# Mutating a minibinder against the Jesfedecavirus A2 protein

The target was the A2 protein of Jesfedecavirus.

Target sequence: MSTQDKKAKVWSEENTALVVAAYKEKLEAEGAAAAADNDFLTSLAKKIGAPSDKSVRGKLAILGVYVKPEVTASLPKGNQLRKEHYLRALSNCLGLDEEVLDSFKNSKVDSLDAVTKAFGVTDVMGSAAKGYTISKVELVQRFMAYHGVDFDDLGEALSEQVA

Starting binder: SNMERLLERQIRILERALKGMEEPLEEFKKQFGPDHVLVKIYEESINIVKEMLEVLRERLREQIKREEAQQ

Co-folded model of the target and the binder:
Amino acid sequence: MSTQDKKAKVWSEENTALVVAAYKEKLEAEGAAAAADNDFLTSLAKKIGAPSDKSVRGKLAILGVYVKPEVTASLPKGNQLRKEHYLRALSNCLGLDEEVLDSFKNSKVDSLDAVTKAFGVTDVMGSAAKGYTISKVELVQRFMAYHGVDFDDLGEALSEQVA
Amino acid sequence: SNMERLLERQIRILERALKGMEEPLEEFKKQFGPDHVLVKIYEESINIVKEMLEVLRERLREQIKREEAQQ
Repeated sequence: MSTQDKKAKVWSEENTALVVAAYKEKLEAEGAAAAADNDFLTSLAKKIGAPSDKSVRGKLAILGVYVKPEVTASLPKGNQLRKEHYLRALSNCLGLDEEVLDSFKNSKVDSLDAVTKAFGVTDVMGSAAKGYTISKVELVQRFMAYHGVDFDDLGEALSEQVA
Repeated sequence: SNMERLLERQIRILERALKGMEEPLEEFKKQFGPDHVLVKIYEESINIVKEMLEVLRERLREQIKREEAQQ
């Protein structure tokens, strides 16, 4: 039996579906760090006869379902966000293409965090979600709220100023 | 009057908030450059709030004129 034949048996349609389902369940229940845990992925590898957690991680990445755990090398604040999360959150909330913000990729994470929060985008990971968007009125409301102004106290008569 | 006091309170709140909004802007200009797209959009957001403030100031002026005409 050739090496390619063994890999085809290990990554049969049935075994692939098993691994993907288990991974997604773990991801949803406990988050990306838990789902990417070496011991967990090794357990999946053993179930289908794959040689290691690396085989499972690699296959999940090829299939496009692997979610890298958040890694923040030198940022002790918050949820260890990466530059990609800030850029996507800003693009989503401001209605910009991500390539418009490519020049920010050379900025410090702390600087990206400060400007993102100052726009009122305080849930960076939620705002970075694929397909996320908010209206201009809601963005202005969050901007004002972050700076201590309750838009509802002012805004019924002023909402047209945002349009 | 109650309306005049409400408008004055709203104006003071917004003026105070504008100071807080503008302080980070100078730091963002240093870090990203004054012509950077995010700096420009942040300035636009501040300008929207300044427009709201001017609407409130005009309403206060009109309210004061109305009350003066009533004696």

All structures and binding effects described here were computed rather than measured.

## Trial 1: Q10N, L18I and Q31D

In the binder's first helix, Gln10 hydrogen-bonded to the target's Asp153 backbone and touched Leu154, Leu18 had no steady contact, and Gln31 hydrogen-bonded to the target's Ser111. Together, Q10N, L18I and Q31D greatly boosted predicted binding, making this the current lead. Asp31 kept the hydrogen bond and nestled against Ser111, while Asn10 only grazed the target and Ile18 stayed clear. New contacts from the binder's Ala17, Phe32 and Leu56 suggested better seating, although Val37 lost its contact.

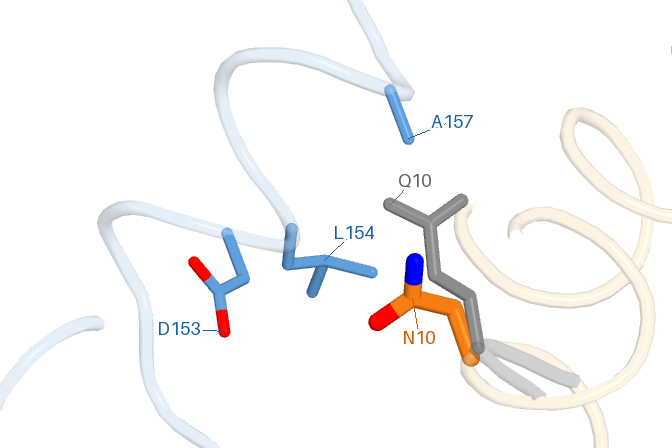
Q10N beside the target's Asp153, Leu154 and Ala157, with the old side chain gray, the new one orange and target residues blue. In every panel, a dashed line is a polar contact in that particular model; only those that persist from model to model count as bonds in the text.

## Trial 2: R59N and R66K

In the binder's second helix, Arg59 lay against the target's Leu158, while Arg66 had no steady partner. The R59N/R66K interaction was predicted to be much weaker than the current lead's. Lys66 remained free, and Asn59 hardly reached Leu158, suggesting that position 59 needed a longer side chain.

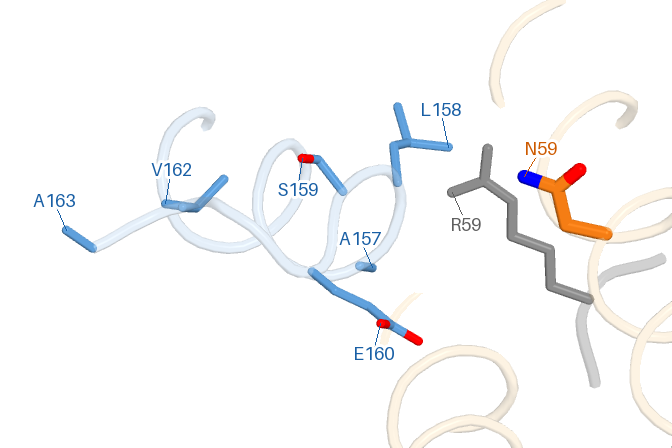
R59N near the target's Ala157, Leu158 and Glu160.

## Trial 3: L38Y, I41E and M52W

The binder's Leu38 touched the target's Leu90 and Phe104; Ile41 met Leu94, Leu96 and Phe119; and Met52 met Met144. With L38Y, I41E and M52W, the binder was predicted to fall far behind the current lead. No reliable pose emerged. A charge among hydrophobic residues, or crowding by the larger rings, could have been responsible.

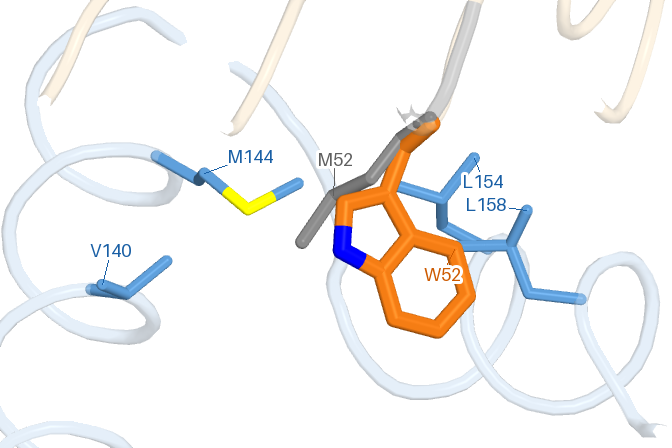
M52W laid onto the earlier design's pose, near the target's Val140, Met144 and Leu158.

## Trial 4: I48T and R59K

The binder's Ile48 rested on the target's Val140, and Arg59 on Leu158. I48T with R59K sharply reduced predicted binding. The binder could not be placed confidently, so there were no contacts to explain the loss.

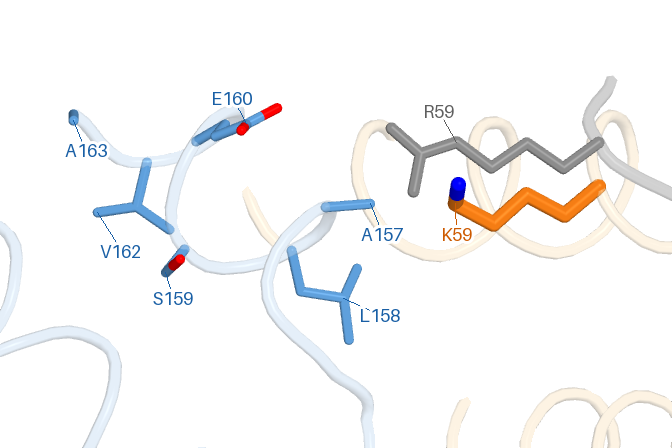
R59K near the target's Ala157, Leu158 and Glu160.

## Trial 5: S45D, I46A and E62A

In the second helix, Ser45 touched the target's Phe143, Ile46 brushed it, and Glu62 had no steady partner. The S45D/I46A/E62A interaction lost much modelled strength against the current lead, and its pose was uncertain. Burying aspartate beside an aromatic ring was a plausible cost.

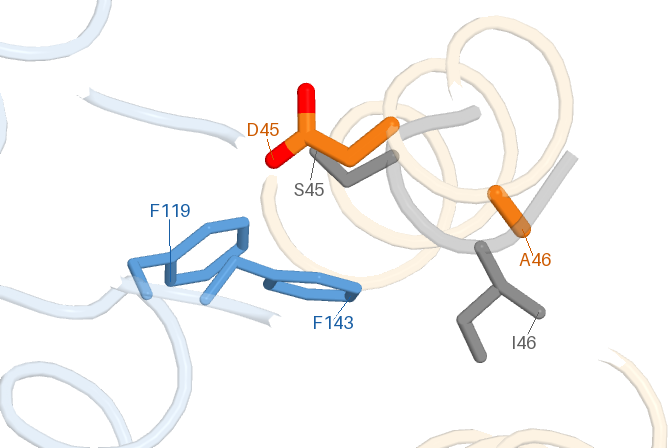
S45D and I46A beside the target's Phe119 and Phe143.

## Trial 6: A17Y, M21F and I41Q

The binder's Ala17 and Met21 both touched the target's His147, Met21 also reached Phe143, and Ile41 met Leu94, Leu96 and Phe119. Carrying A17Y, M21F and I41Q, the binder was expected to underperform the current lead by far. No dependable pose was found. The rings may have crowded His147, or glutamine may have suited its oily surroundings poorly.

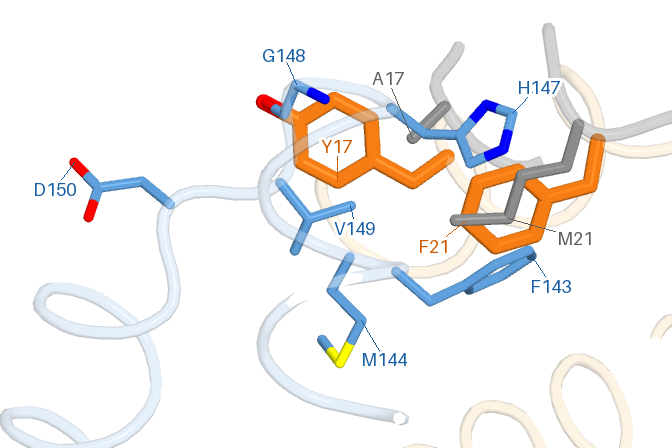
A17Y and M21F near the target's Phe143, Met144 and His147.

## Trial 7: G20S and I48E

The binder's Gly20 skimmed the target's His147, and Ile48 sat against Val140. G20S with I48E boosted predicted binding, and this variant became the current lead. Ser20 leaned on His147 and hydrogen-bonded to it, while Glu48 formed a salt bridge with the target's Lys136. Either polar pairing could have supplied the gain.

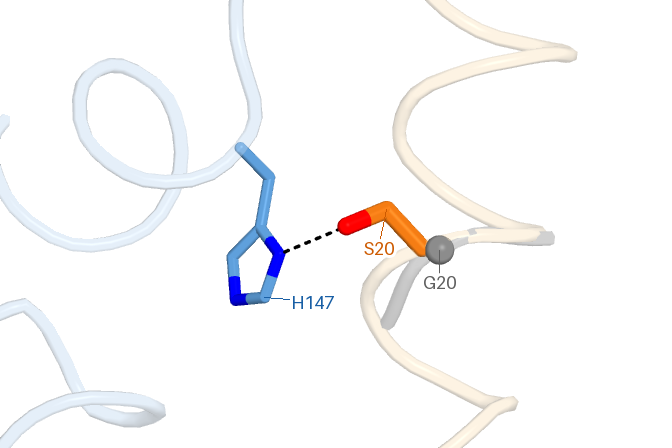
G20S beside the target's His147.

## Trial 8: F32R and R59I

The binder's Phe32 covered the target's Ser111, Leu112 and Val115. Arg59 now hydrogen-bonded to the backbone of the target's Ala157 and Leu158. The F32R/R59I interaction was computed to be far weaker than the current lead's, with no trustworthy pose. Arginine probably fitted the largely nonpolar patch poorly, and isoleucine's side chain could not donate hydrogen bonds.

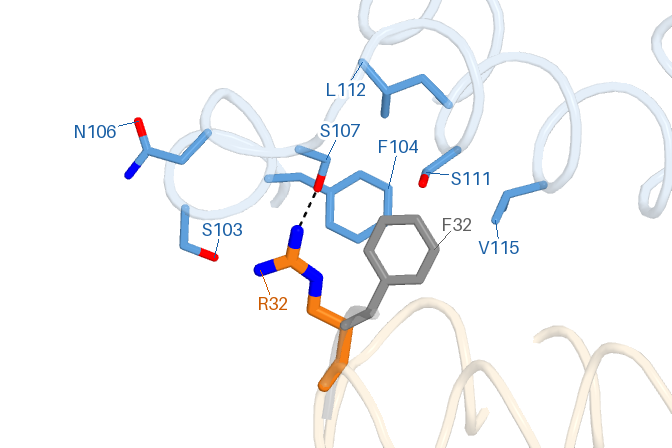
F32R near the target's Phe104, Ser111, Leu112 and Val115.

## Trial 9: F32H, Y42K and R66K

The binder's Phe32 lay over the target's Ser111, Leu112 and Val115; Tyr42 met Ala118, Phe119 and Phe143; and Arg66 was free. With F32H, Y42K and R66K, the binder was predicted to trail the current lead badly. Its placement was unresolved, perhaps because more polar side chains had replaced aromatic anchors.

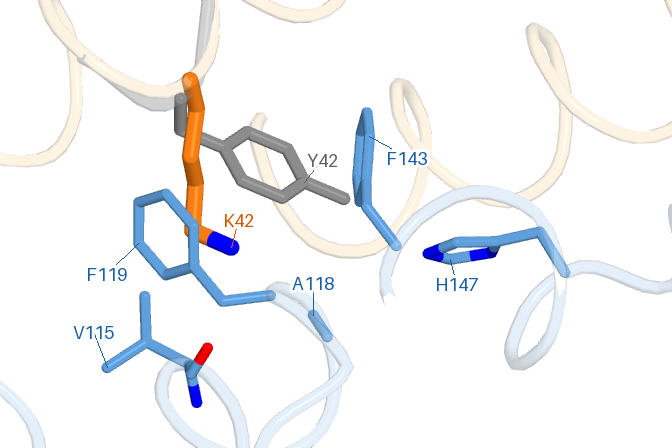
Y42K laid onto the earlier design's pose, near the target's Ala118, Phe119 and Phe143.

## Trial 10: N10F, S20Y and F32L

The binder's Asn10 now touched the target's Asp153, Leu154 and Ala157, hydrogen-bonding to the Leu154 backbone. Ser20 bonded to the target's His147, and Phe32 covered Ser111, Leu112 and Val115. N10F, S20Y and F32L greatly reduced predicted binding and left the pose in doubt. The new rings may have been too bulky, or leucine too small.

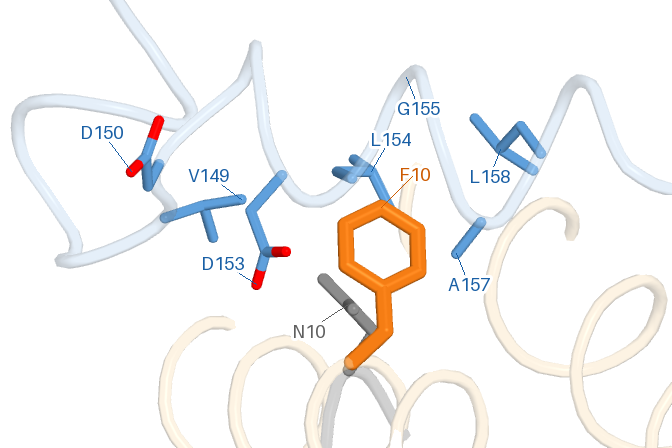
N10F laid onto the earlier design's pose, near the target's Asp153, Leu154 and Ala157.

## Trial 11: I13L and L38F

The binder's Ile13 touched the target's Val149, and Leu38 met Leu90, Phe104 and Phe119. The I13L/L38F interaction lost considerable predicted strength against the current lead. Leu13 only grazed Val149. Phe38 left Phe119 but reached the target's Leu87, Leu94, Leu96 and Val115, so broader contact did not guarantee a better design, possibly because the ring strained the fit.

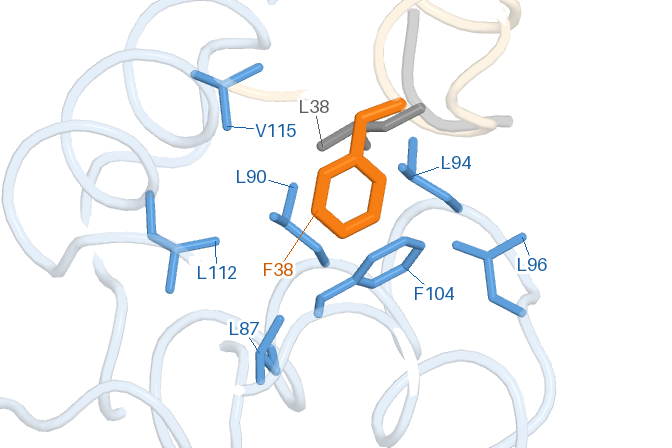
L38F among the target's Leu87, Leu90, Leu94 and Phe104.

## Trial 12: M3N, R9Y and D31H

In the first helix, Met3 had no steady contact, Arg9 formed a salt bridge with the target's Asp153, and Asp31 bonded to Ser111. With M3N, R9Y and D31H, the modelled binder fell well short of the current lead. His31 kept the hydrogen bond and Asn3 brushed the target's Glu160, but Tyr9 had no partner. The lost salt bridge was a likely contributor.

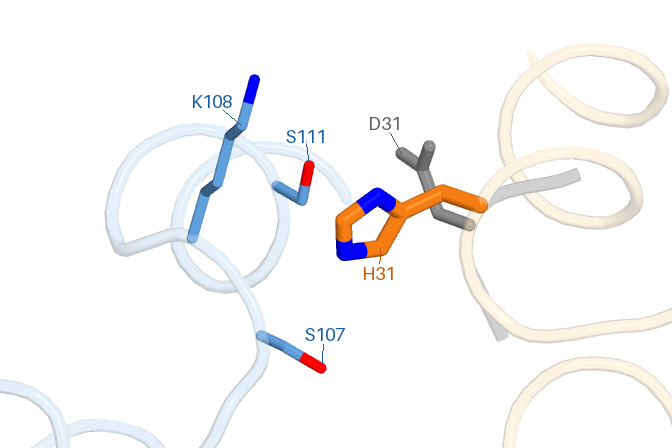
D31H near the target's Ser107, Lys108 and Ser111.

## Trial 13: N10Q, D31H and R59K

The binder's Asn10, Asp31 and Arg59 hydrogen-bonded to the target around Leu154, Ser111 and Leu158, respectively. N10Q, D31H and R59K reduced predicted binding. His31 and Lys59 still made hydrogen bonds, whereas Gln10 touched only the target's Asp153, hinting that the shorter asparagine fitted better.

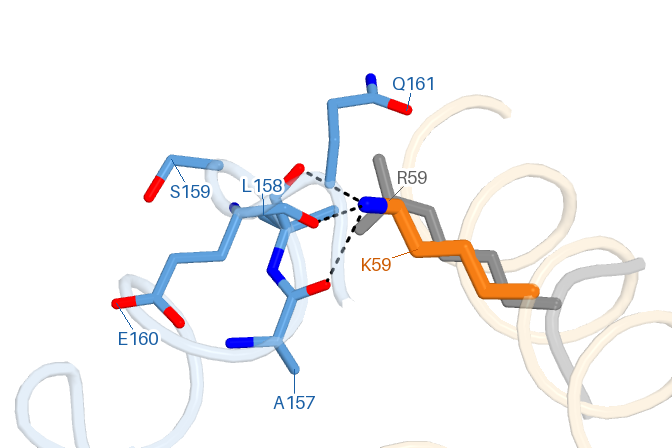
R59K near the target's Leu158, Glu160 and Gln161.

## Trial 14: H36S, S45L and R59K

His36, in the binder's loop, touched the target's Phe104; Ser45 met Phe143; and Arg59 bonded to the backbone of Ala157 and Leu158. The H36S/S45L/R59K interaction gained predicted strength, and the variant became the current lead. Ser36 kept Phe104, Lys59 kept Leu158, and Leu45 reached the target's Phe119 and Leu139 as well as Phe143. Filling that hydrophobic hollow was the likeliest benefit, though untested alone.

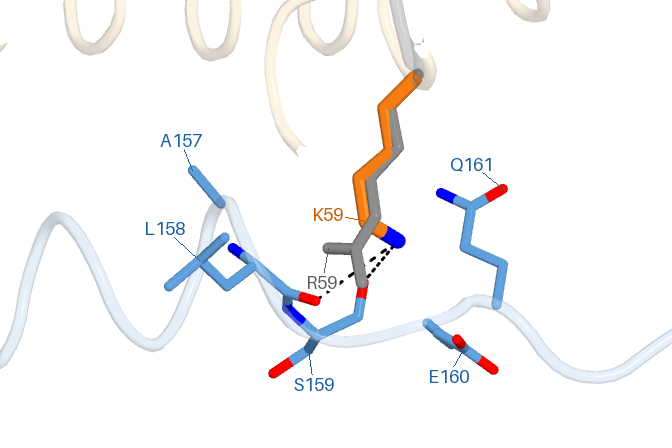
R59K beside the target's Ala157, Leu158 and Gln161.

## Trial 15: M21F and L38E

The binder's Met21 lay against the target's Phe143, Met144 and His147, and Leu38 against Leu90, Leu101 and Phe104. With M21F and L38E, the binder was expected to lag far behind the current lead. Phe21 kept its partners, but Glu38 lost both leucines, probably because a carboxylate suited them poorly. The binder's Ile13 and Leu14 also slipped off the target's Val149.

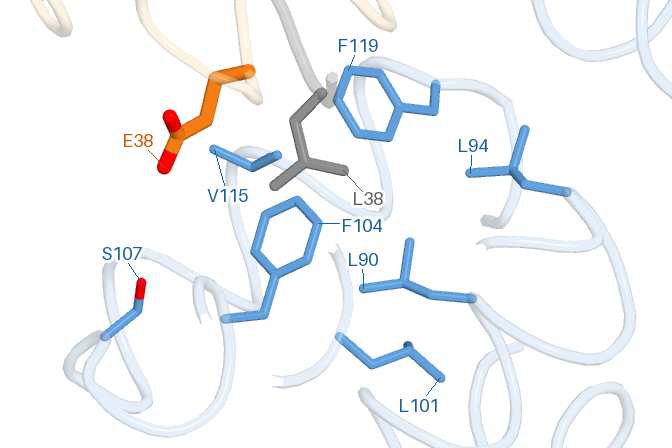
L38E near the target's Leu90, Leu101, Phe104 and Val115.

## Trial 16: I13F, D31N and L38Q

The binder's Ile13 touched the target's Val149, Asp31 bonded to Ser111, and Leu38 met Leu90, Leu101 and Phe104. I13F, D31N and L38Q cut predicted binding steeply. Phe13 moved to the target's Phe151, Asn31 disengaged, and Gln38 retained only Phe104. The binder's Ser20 also lost its hydrogen bond, suggesting a disturbance across the interface.

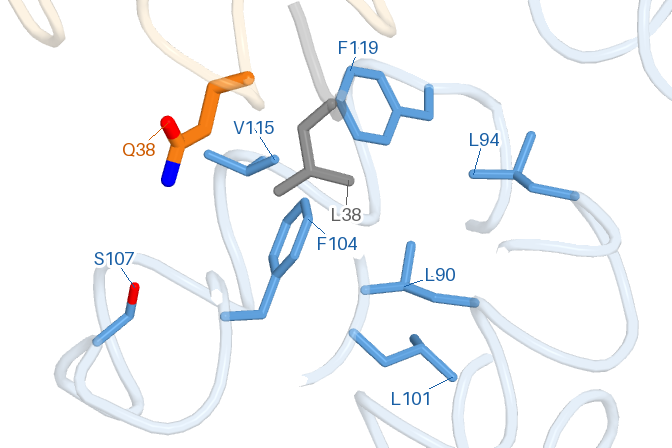
L38Q near the target's Leu90, Leu101 and Phe104.

## Trial 17: L7M, A17M and I46Q

The binder's Leu7 touched the target's Ala157, Ala17 met His147, and Ile46 skimmed Phe143. The L7M/A17M/I46Q interaction was modelled as much weaker than the current lead's. Met7 and Gln46 made no steady contact. Met17 spread onto the target's Phe143 and Met144, perhaps displacing its binder neighbors Leu14, Ser20 and Met21, which all lost contacts.

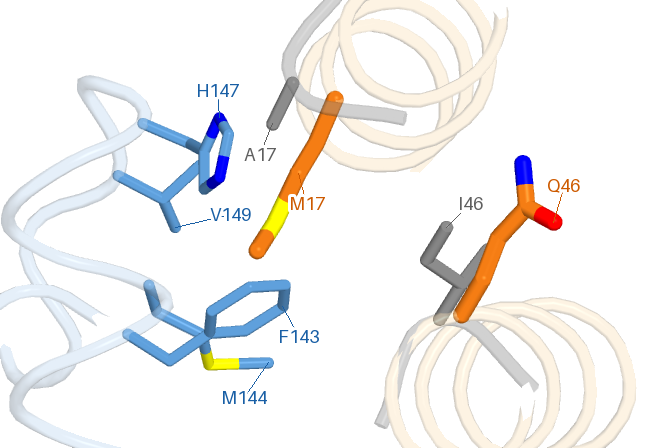
A17M and I46Q near the target's Phe143, Met144 and His147.

## Trial 18: L14H, F28Y and F32N

The binder's Leu14 touched the target's Val149 and Leu154; Phe28 met Ala114, Val115 and Ala118; and Phe32 spanned Phe104, Ser111, Leu112 and Val115. With L14H, F28Y and F32N, the binder was predicted to underperform the current lead heavily. His14 kept its partners. Tyr28 hydrogen-bonded to the target's backbone and Asn32 to Ser107, but these bonds apparently could not offset lost packing against Ala118, Leu112 and Val115.

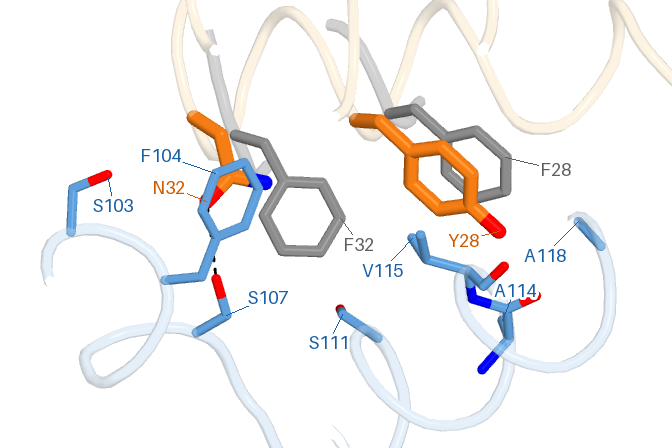
F28Y and F32N near the target's Phe104, Ser107, Ala114 and Val115.

## The final design

The best design came from trial 14 and carried Q10N, L18I, G20S, Q31D, H36S, S45L, I48E and R59K. It was predicted to bind far better than the starting binder, with a confidently modelled interface.

Final binder: SNMERLLERNIRILERAIKSMEEPLEEFKKDFGPDSVLVKIYEELINEVKEMLEVLREKLREQIKREEAQQ

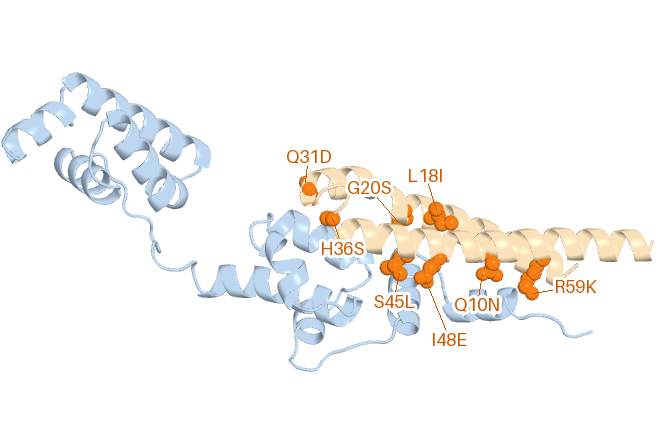
The final complex, with the target pale blue, the binder pale orange and the side chains that differ from the start as orange spheres.

## What this target wants from a binder

Every trial combined mutations, so individual preferences remain inferences. The predictions favor a hydrophobic core: aromatics at binder positions 28, 32 and 42, and aliphatic side chains at 38, 41 and 45, covering the target's surface from Leu90 and Phe104 through Val115 and Phe119 to Phe143. The binder's Ile13, Leu14, Met21 and Met52 extend this cover toward the target's Met144 and Val149.

Around that core, they favor well-matched polar partners: the binder's Arg9 for the target's Asp153, Ser20 for His147, Asp31 for Ser111 and Glu48 for Lys136. Binder position 10 appears to suit a compact asparagine, and 59 a long lysine or arginine that reaches the target's Leu158 backbone.

They disfavor charged or strongly polar replacements at binder positions 32, 38, 41, 42 and 45, and added bulk at 17, 20 and 38.